The starting design is a 94-residue minibinder that lies against a YozE SAM-like domain-containing protein from Bacillota. Every structure and binding outcome here is a prediction drawn from a modelled interface, not a measurement.

Target sequence: MPGTPIPWTFKTWIANFKGVNLPIGDLADDIMSDPDFPEVDSFNAIHDYLYEKASHPNVMETFILAWNFYQASK

Starting binder sequence: SKLNKIFEIQRKIFNALERFRQEVKEIIEKEGDKLSPEEIMKKIKEKYEEVKKVSPEAGQLLEAVLKIMSERGPSPENLLEFLKTLDEVIKMFQ

Predicted structure:
């Protein structure tokens, strides 16, 4: 079947970076191993989750960059 | 020093990605009227293999990006979005 768009969420999109030896890959590994990670495709929901989890500042920085990347690629 | 080594690795990633972006742009601009999107994607993948040789980290990142693009299918629109995606990837290393 040609050309059908894939309905990504941030979580399903970031899974493509599992195992990459860079901060985005570390983020992907953490997200995919976290059963409580928000399934909703919402910057604010994920941001609030990471903030409330008291994530290391580099995790939040990486998320913000990854989100911009996700928006450009979808 | 350890700090200098970290900057050196990041600079190598940036340079490899910037060279790759320029080569992809040239392929699209010079051959976009002559080749199908599928043929252009094959040339892009050949350039990606060159990146892996000079920067394993850049190669891993591009492998993920190319998988994302391939799932959307080859089309003129998706090739242009690929260039936009490369711009964002490179910003991560500025």
């Amino acid at each position: 079947m040609p050309g059908t768009p894939i309905p990504w969420t941030f979580k399903t999109w970031i899974a493509n970076f599992k195992g990459v030896n860079l901060p985005i890959g570390d983020l992907a590994d953490d997200i995919m191993s976290d059963p409580d990670f928000p399934e909703v495709d919402s910057f604010n929901a994920i941001h609030d989750y990471l903030y409330e989890k008291a994530s290391h500042p580099n995790v939040m920085e990486t998320f913000i960059l990854a989100w911009n990347f996700y928006q450009a690629s979808k | 020093s350890k700090l200098n080594k970290i900057f050196e690795i990041q600079r190598k990633i940036f340079n490899a990605l910037e060279r790759f972006r320029q080569e992809v742009k040239e392929i699209i601009e010079k051959e976009g009227d002559k080749l199908s999107p599928e043929e252009i994607m094959k040339k892009i993948k050949e350039k990606y293999e060159e990146v892996k040789k000079v920067s394993p980290e850049a190669g891993q990142l591009l492998e993920a990006v190319l998988k994302i693009m391939s799932e959307r299918g080859p089309s003129p629109e998706n090739l242009l979005e690929f260039l936009k995606t490369l711009d964002e990837v490179i910003k991560m290393f500025q």

On binder helix 3, Glu57, Leu61 and Ala64 cover the target's Phe17 and Leu22, while Gln60 hydrogen-bonds to the target backbone at Gly19 and Asn21. Further along, binder Ile68 meets target Trp13, Asn16 and Phe17, binder Glu71 rests on target Trp8, and binder Arg72 bonds to the backbone of target Ser73. Binder Val65 joins Thr85 and Val89 of helix 4 around target Phe69, and binder Met92 and Phe93 reach target Ile24 and Leu22, respectively.

Each variant makes replacements in the incumbent, the best binder so far, and is compared with it.

## Variant 1

Are E81S and E88R bad news for binding? Yes, predicted binding suffers, and the starting design stays. Both helix 4 glutamates graze target Ala72, and Glu88 also brushes target Asn68 and Phe69. The variant cannot be placed reliably, so its contacts offer no explanation.

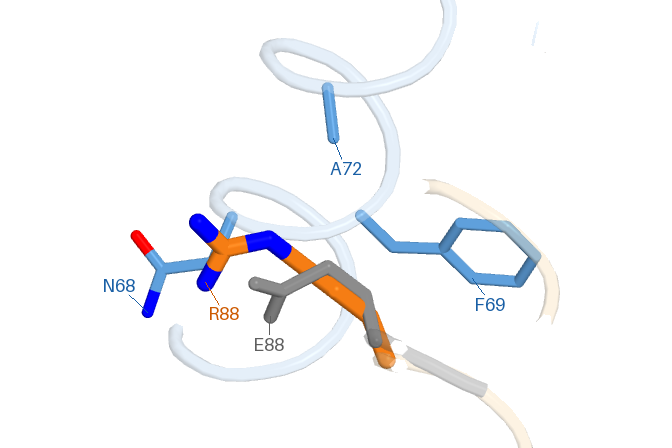
E88R beside target Asn68, Phe69 and Ala72, with the old side chain gray, the new one orange and target residues blue. In every panel, a dashed line is a polar contact in that particular model; the text counts only contacts that most of the models share.

## Variant 2

What happens to predicted affinity with Q60L, L61Y and V65W? It falls sharply, and the variant, which has no dependable pose, is dropped. Leucine cannot make the side-chain hydrogen bonds of binder Gln60, and the new aromatic rings may crowd target Phe17, Leu22 and Phe69.

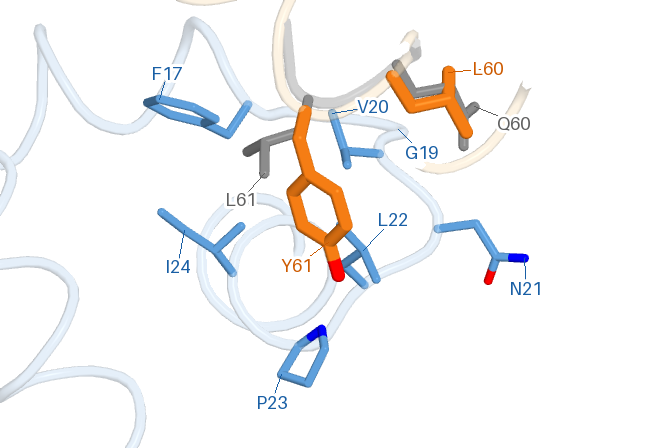
L61Y and Q60L laid onto the earlier pose, near target Phe17, Gly19, Asn21 and Leu22.

## Variant 3

Do I9R and E81H improve recognition of the target? Yes, predicted recognition improves greatly, making this the incumbent. On binder helix 1, Ile9 has no steady contact, whereas Arg9 bonds to the backbone of target Asn21. Where binder Glu81 only grazes the target, His81 bonds to its backbone at Ala72 and Lys74 and rests against its Ser73. Both new side chains can donate hydrogen bonds to exposed carbonyls, so either may contribute.

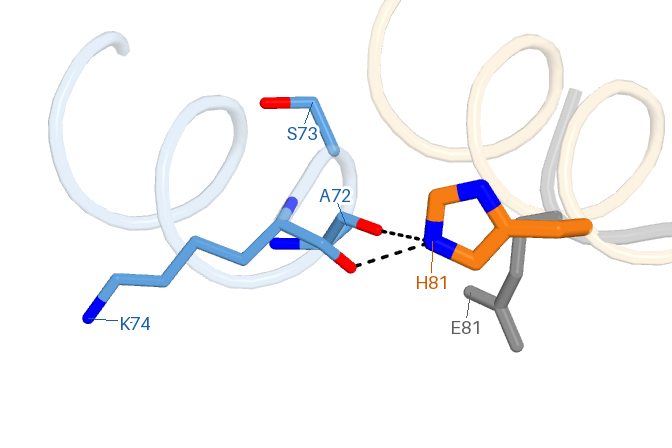
E81H beside target Ala72, Ser73 and Lys74.

## Variant 4

Is it fair to say that E57I with I68M outperforms the incumbent? No, it is predicted to underperform and is set aside. Binder position 57 still touches target Leu22. Binder Met68 keeps target Asn16 and Phe17 but loses Trp8 and Trp13, suggesting that branched isoleucine fits this aromatic patch better. An added bond from binder His81 to target Ser73 does not rescue the pair.

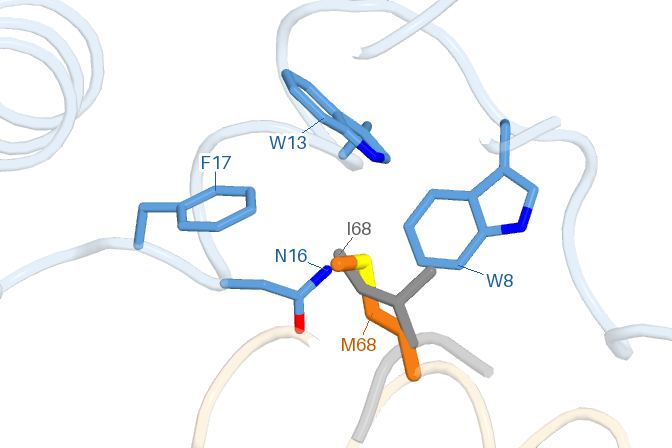
I68M beside target Trp8, Trp13, Asn16 and Phe17.

## Variant 5

How would binding shift with L61I and H81W? It is expected to weaken greatly, so the incumbent stands. Binder position 61 keeps its partners, but Trp81 trades histidine's bonds to target Ala72 and Lys74 for bonding to Ser73. Binder Arg72 also loses its bond to target Lys74, and binder Ile68 leaves target Trp8. The larger ring probably fits the target's C-terminal end poorly.

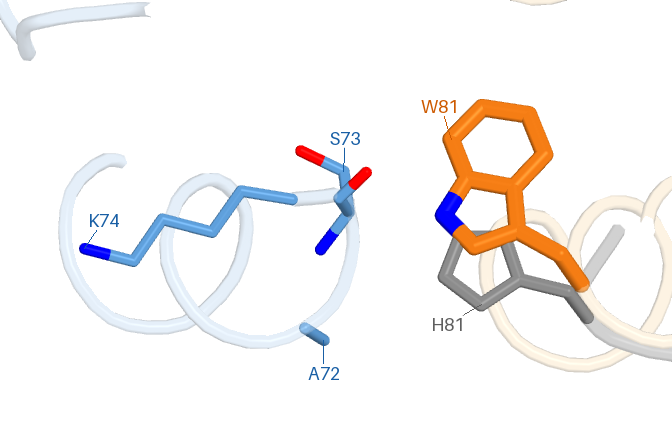
H81W beside target Ala72, Ser73 and Lys74.

## Variant 6

Do E71K, K84T and E88G spell trouble for binding? No, predicted binding rises, and all three carry forward. Binder Lys71 turns a light touch on target Ile6 and Trp8 into packing, plausibly through its long hydrocarbon stem. Binder Thr84 begins to brush target Ala72, while binder Gly88 gives up packing against target Phe69 and Ala72. Binder Arg72 loses its bond to target Ser73. No replacement can be credited alone.

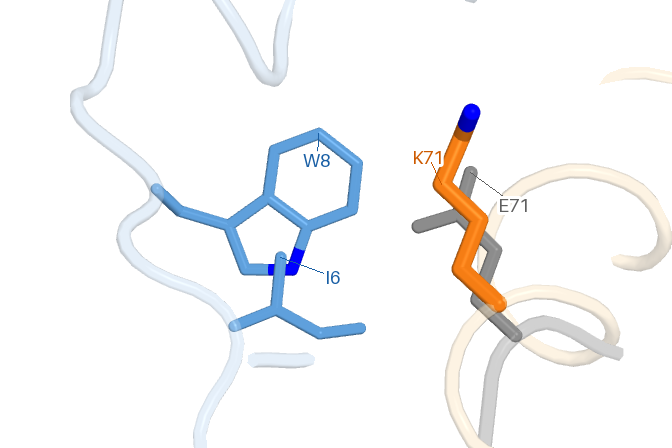
E71K beside target Ile6 and Trp8.

## Variant 7

How does predicted affinity respond to V65A, H81N and F93Y? It drops steeply, and none is kept. The pose moves, leaving binder Ala65 and Asn81 without steady contacts, and binder Tyr93 meets target Pro23 instead of Leu22. Binder Met92 also leaves target Ile24 and Phe69. Losing both histidine's hydrogen bonds and this hydrophobic packing is a likely cause.

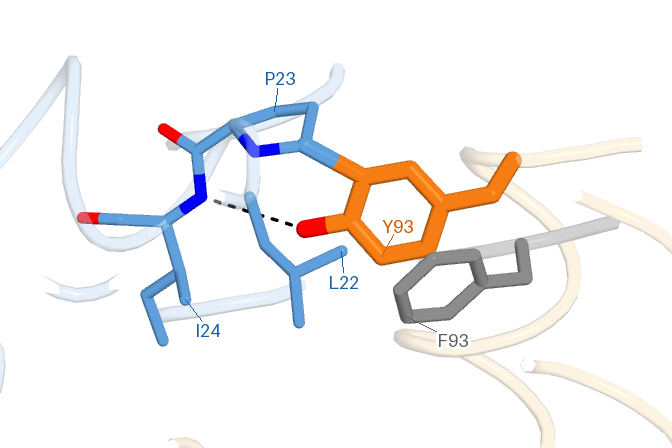
F93Y near target Leu22, Pro23 and Ile24, with the old binder laid onto the new pose.

## Variant 8

Do A64S and V65R confer better recognition? No, modelled recognition is far worse, and the incumbent remains. Binder Ala64 sits against target Phe17, and binder Val65 skims target Phe17 and Phe69. No reliable pose emerges, but burying a hydroxyl and a large charged group among these rings is probably costly.

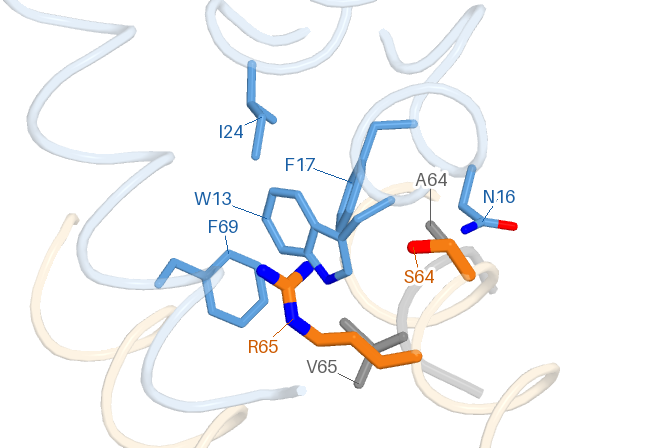
V65R and A64S laid onto the earlier pose, near target Trp13, Phe17 and Phe69.

## Variant 9

Is it accurate to say that V89A with M92L beats the incumbent? Yes, it is predicted to bind better and takes over. Binder Ala89 still touches target Phe69 despite its smaller size. Binder Leu92 also keeps that ring while exchanging target Ile24 for Leu65. Compact nonpolar side chains may seat helix 4 more comfortably, although binder Thr85 loses its contact with the ring.

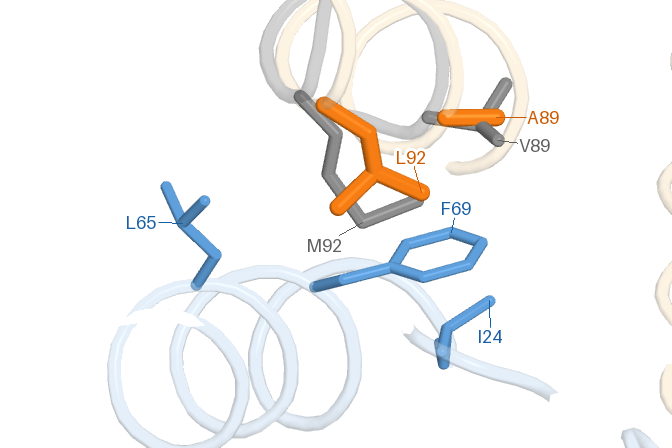
M92L and V89A beside target Ile24, Leu65 and Phe69.

## Variant 10

What would R72Q, H81W and A89F do to binding? They are predicted to weaken it greatly and are discarded. Binder Phe89 reaches beyond target Phe69 to Ile24, Leu65 and Ala66, but the pose changes. Binder positions 72 and 81 lose their bonds to target Lys74, as does binder Gln60 to target Gly19. Wider hydrophobic contact apparently cannot make up for these polar anchors.

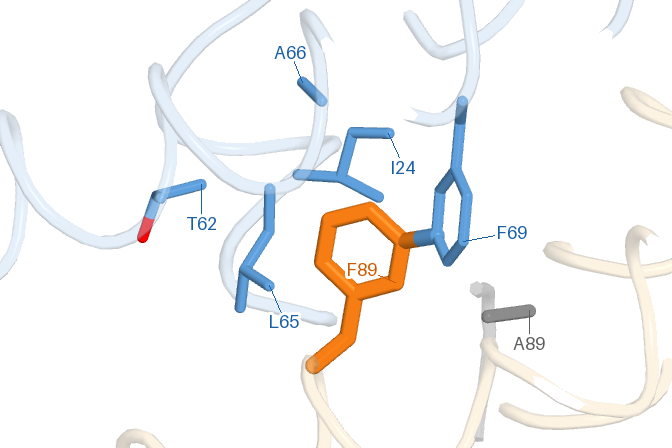
A89F near target Ile24, Leu65, Ala66 and Phe69, with the old binder laid onto the new pose.

## Variant 11

Are S70G and K71E bad news for binding? Yes, predicted binding suffers badly, and neither is retained. Binder position 70 has no steady contact either way, and Glu71 stays on target Trp8. Elsewhere, binder His81 and Thr85 lose target Ser73, though binder Arg72 gains a bond to it. Glycine may loosen helix 3, but the local contacts do not explain the loss.

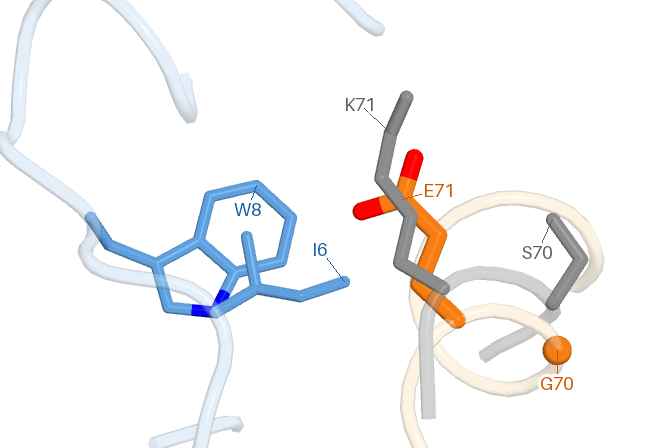
K71E and S70G with target Ile6 and Trp8.

## Variant 12

What change in predicted affinity follows R72K and H81F? It falls a long way, leaving the incumbent in place. Binder Lys72 still bonds to the target backbone, but the Phe81 ring cannot, and merely rests on target Ala72. The binder repositions, and its Arg9 releases target Asn21. The missing histidine is a plausible cause, though it is not tested alone.

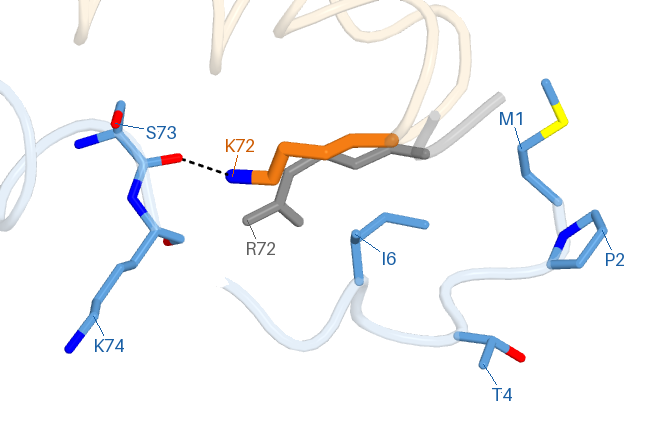
R72K beside target Ile6, Ser73 and Lys74.

## Variant 13

Is the target better recognized with K71E and G73P? No, predicted recognition is about the same, so the incumbent holds. Binder Glu71 lies against target Ile6 as well as Trp8, and Pro73, in a binder loop, grazes target Gly3. A positive charge at binder position 71 thus seems dispensable, which casts suspicion on S70G in variant 11.

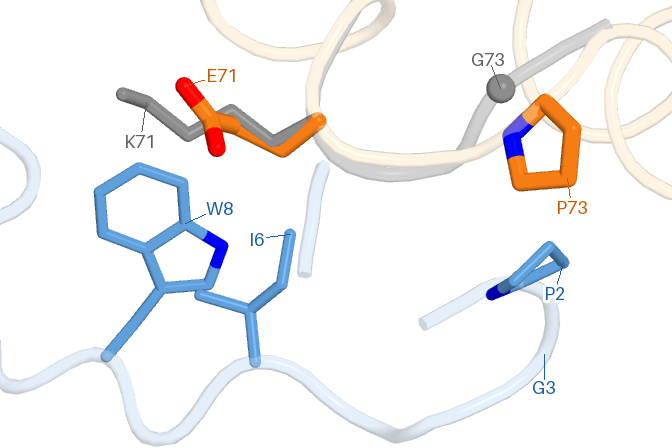
K71E and G73P with target Gly3, Ile6 and Trp8.

## Variant 14

Is it true that Q60Y, A64K and E77R together outdo the incumbent? No, they fall far short in predicted binding and are dropped. Binder Glu77 has no steady contact to lose, and the variant has no trustworthy pose. Tyrosine may disrupt glutamine's bonds to target Gly19 and Asn21, while lysine probably overfills alanine's space against target Phe17.

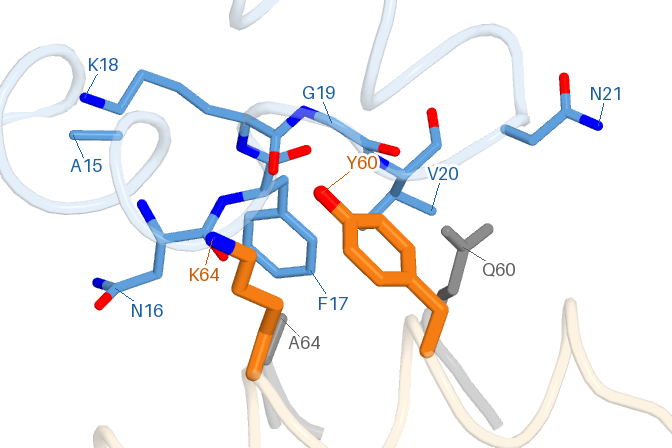
Q60Y and A64K laid onto the earlier pose, near target Phe17, Gly19 and Asn21.

## Variant 15

How would binding move if the binder took on S36P and L92M? It is expected to weaken markedly, so neither carries forward. Binder loop position 36 makes no steady contact, while Met92 keeps target Leu65 but loses Phe69. Bonds from binder Gln60 to target Gly19 and from binder His81 to target Ser73 also disappear. As in variant 9, leucine seems the better fit, though proline could affect the fold.

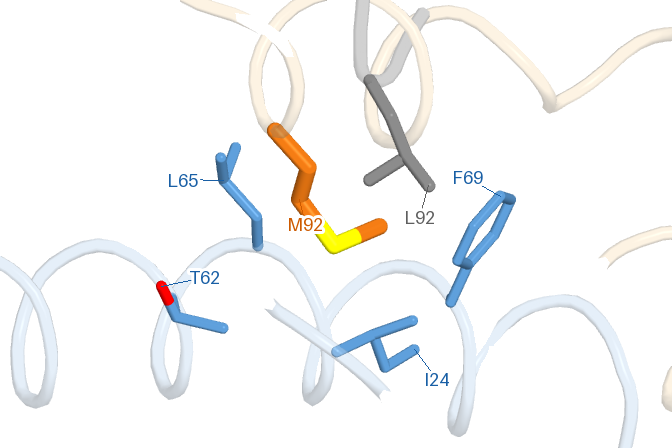
L92M near target Ile24, Leu65 and Phe69, with the old binder laid onto the new pose.

## Variant 16

Do R72L and G88L spell trouble for binding? Yes, predicted binding suffers heavily, and the incumbent stays. Binder Leu72 cannot reproduce arginine's bond to target Lys74, and binder Leu88 finds no steady partner. In the altered pose, binder Arg9 loses target Asn21 and binder His81 loses its bond to target Ser73, suggesting that these anchors depend on a shared alignment.

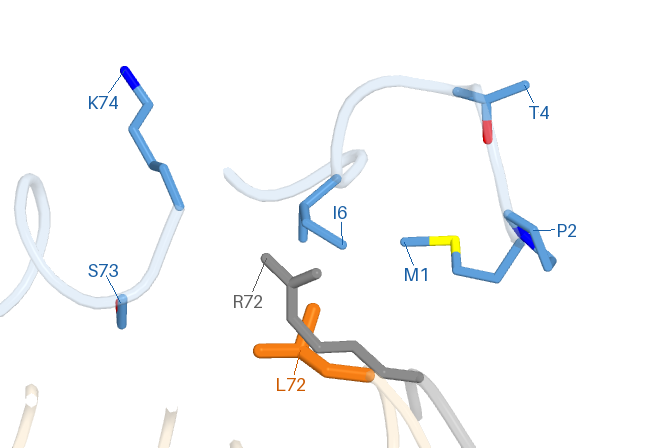
R72L beside target Ile6, Ser73 and Lys74.

## Variant 17

Where does predicted affinity go with A64L and R72Q? It declines sharply, and both are rejected. Without a credible pose, the reasons are inferred: leucine may be too bulky against target Phe17, and glutamine may not reach target Lys74 as arginine does.

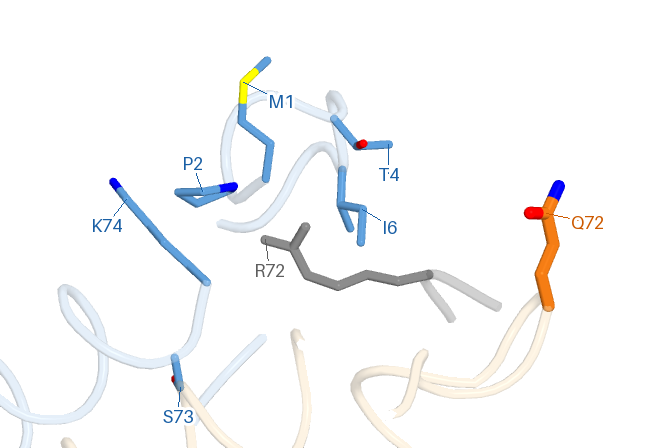
R72Q laid onto the earlier pose, near target Ile6, Ser73 and Lys74.

## Variant 18

Do I6A, M69Q and K91G enhance recognition? Yes, predicted recognition improves, and this becomes the incumbent. Binder Ile6, Met69 and Lys91 have no steady target contacts, and of their successors only Gly91 brushes the target, at Leu65. The benefit may be indirect: binder Val65 now settles against target Phe69, while binder His81 bonds to target Ala72 and binder Thr84 rests on that same residue.

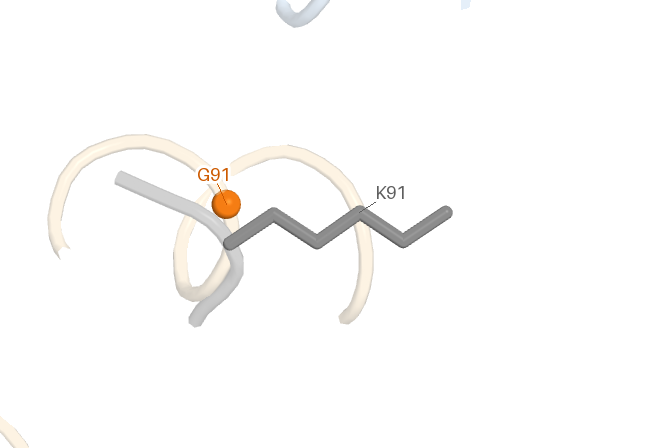
K91G, with no target residue close enough to be drawn.

## Variant 19

Is it fair to say that K71V with G73I surpasses the incumbent? No, it is predicted to bind far worse and is not kept. Binder Val71 retains target Ile6 and Trp8, and binder position 73 still lacks a steady partner. However, binder Val65 leaves target Phe69, and binder His81 loses its bond to target Ala72. Beta-branched side chains may strain the turn after helix 3.

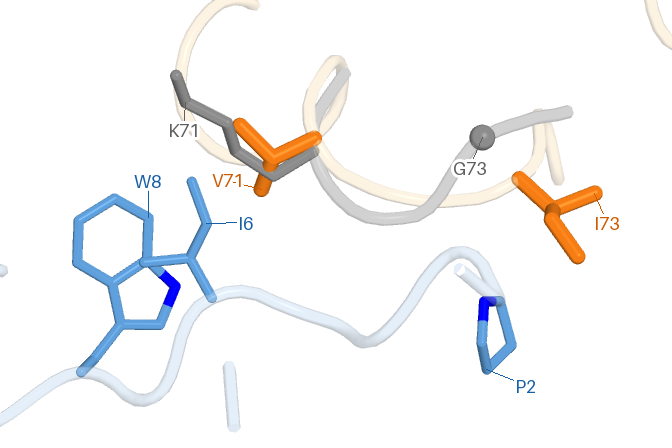
K71V and G73I with target Pro2, Ile6 and Trp8.

## The final design and what the target wants

Variant 18 is the best overall and is predicted to bind far better than the start, with a confidently modelled interface. It carries I6A, I9R, M69Q, E71K, E81H, K84T, E88G, V89A, K91G and M92L.

Final binder sequence: SKLNKAFERQRKIFNALERFRQEVKEIIEKEGDKLSPEEIMKKIKEKYEEVKKVSPEAGQLLEAVLKIQSKRGPSPENLLHFLTTLDGAIGLFQ

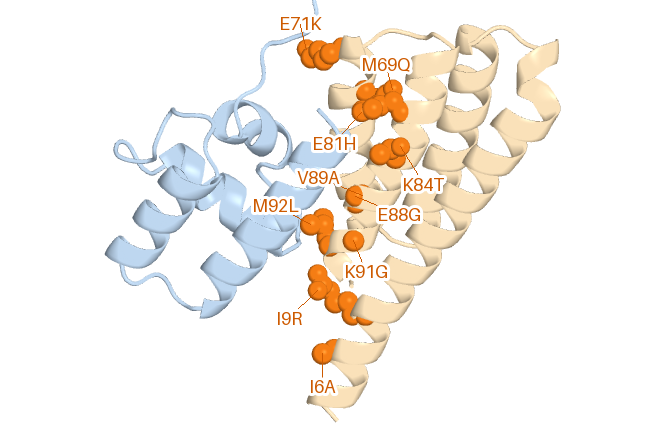
The final complex, with the target pale blue, the binder pale orange and side chains that differ from the start as orange spheres.

The predictions favor a hydrophobic center flanked by hydrogen bonds to the target's backbone. On one side, binder Arg9 and Gln60 hold the target loop around Asn21. On the other, binder Arg72 and His81 hold the target's C-terminal end. Every variant that replaces Gln60, Arg72 or His81 fares far worse, though always with accompanying replacements.

Between these anchors, the models favor modest nonpolar side chains: binder Leu61, a small Ala64 and a branched Ile68 around target Phe17, and binder Val65, Ala89 and Leu92 around target Phe69. At the edges, binder Phe93 covers target Leu22, and binder position 71 appears to accept either lysine or glutamate against target Trp8.

The predictions argue against bulk or charge at binder positions 64 and 65, large hydrophobic rings at 81 and, more tentatively, phenylalanine at 89, glycine at 70 and beta-branching at 71 and 73. They favor added packing only when the backbone anchors stay in place.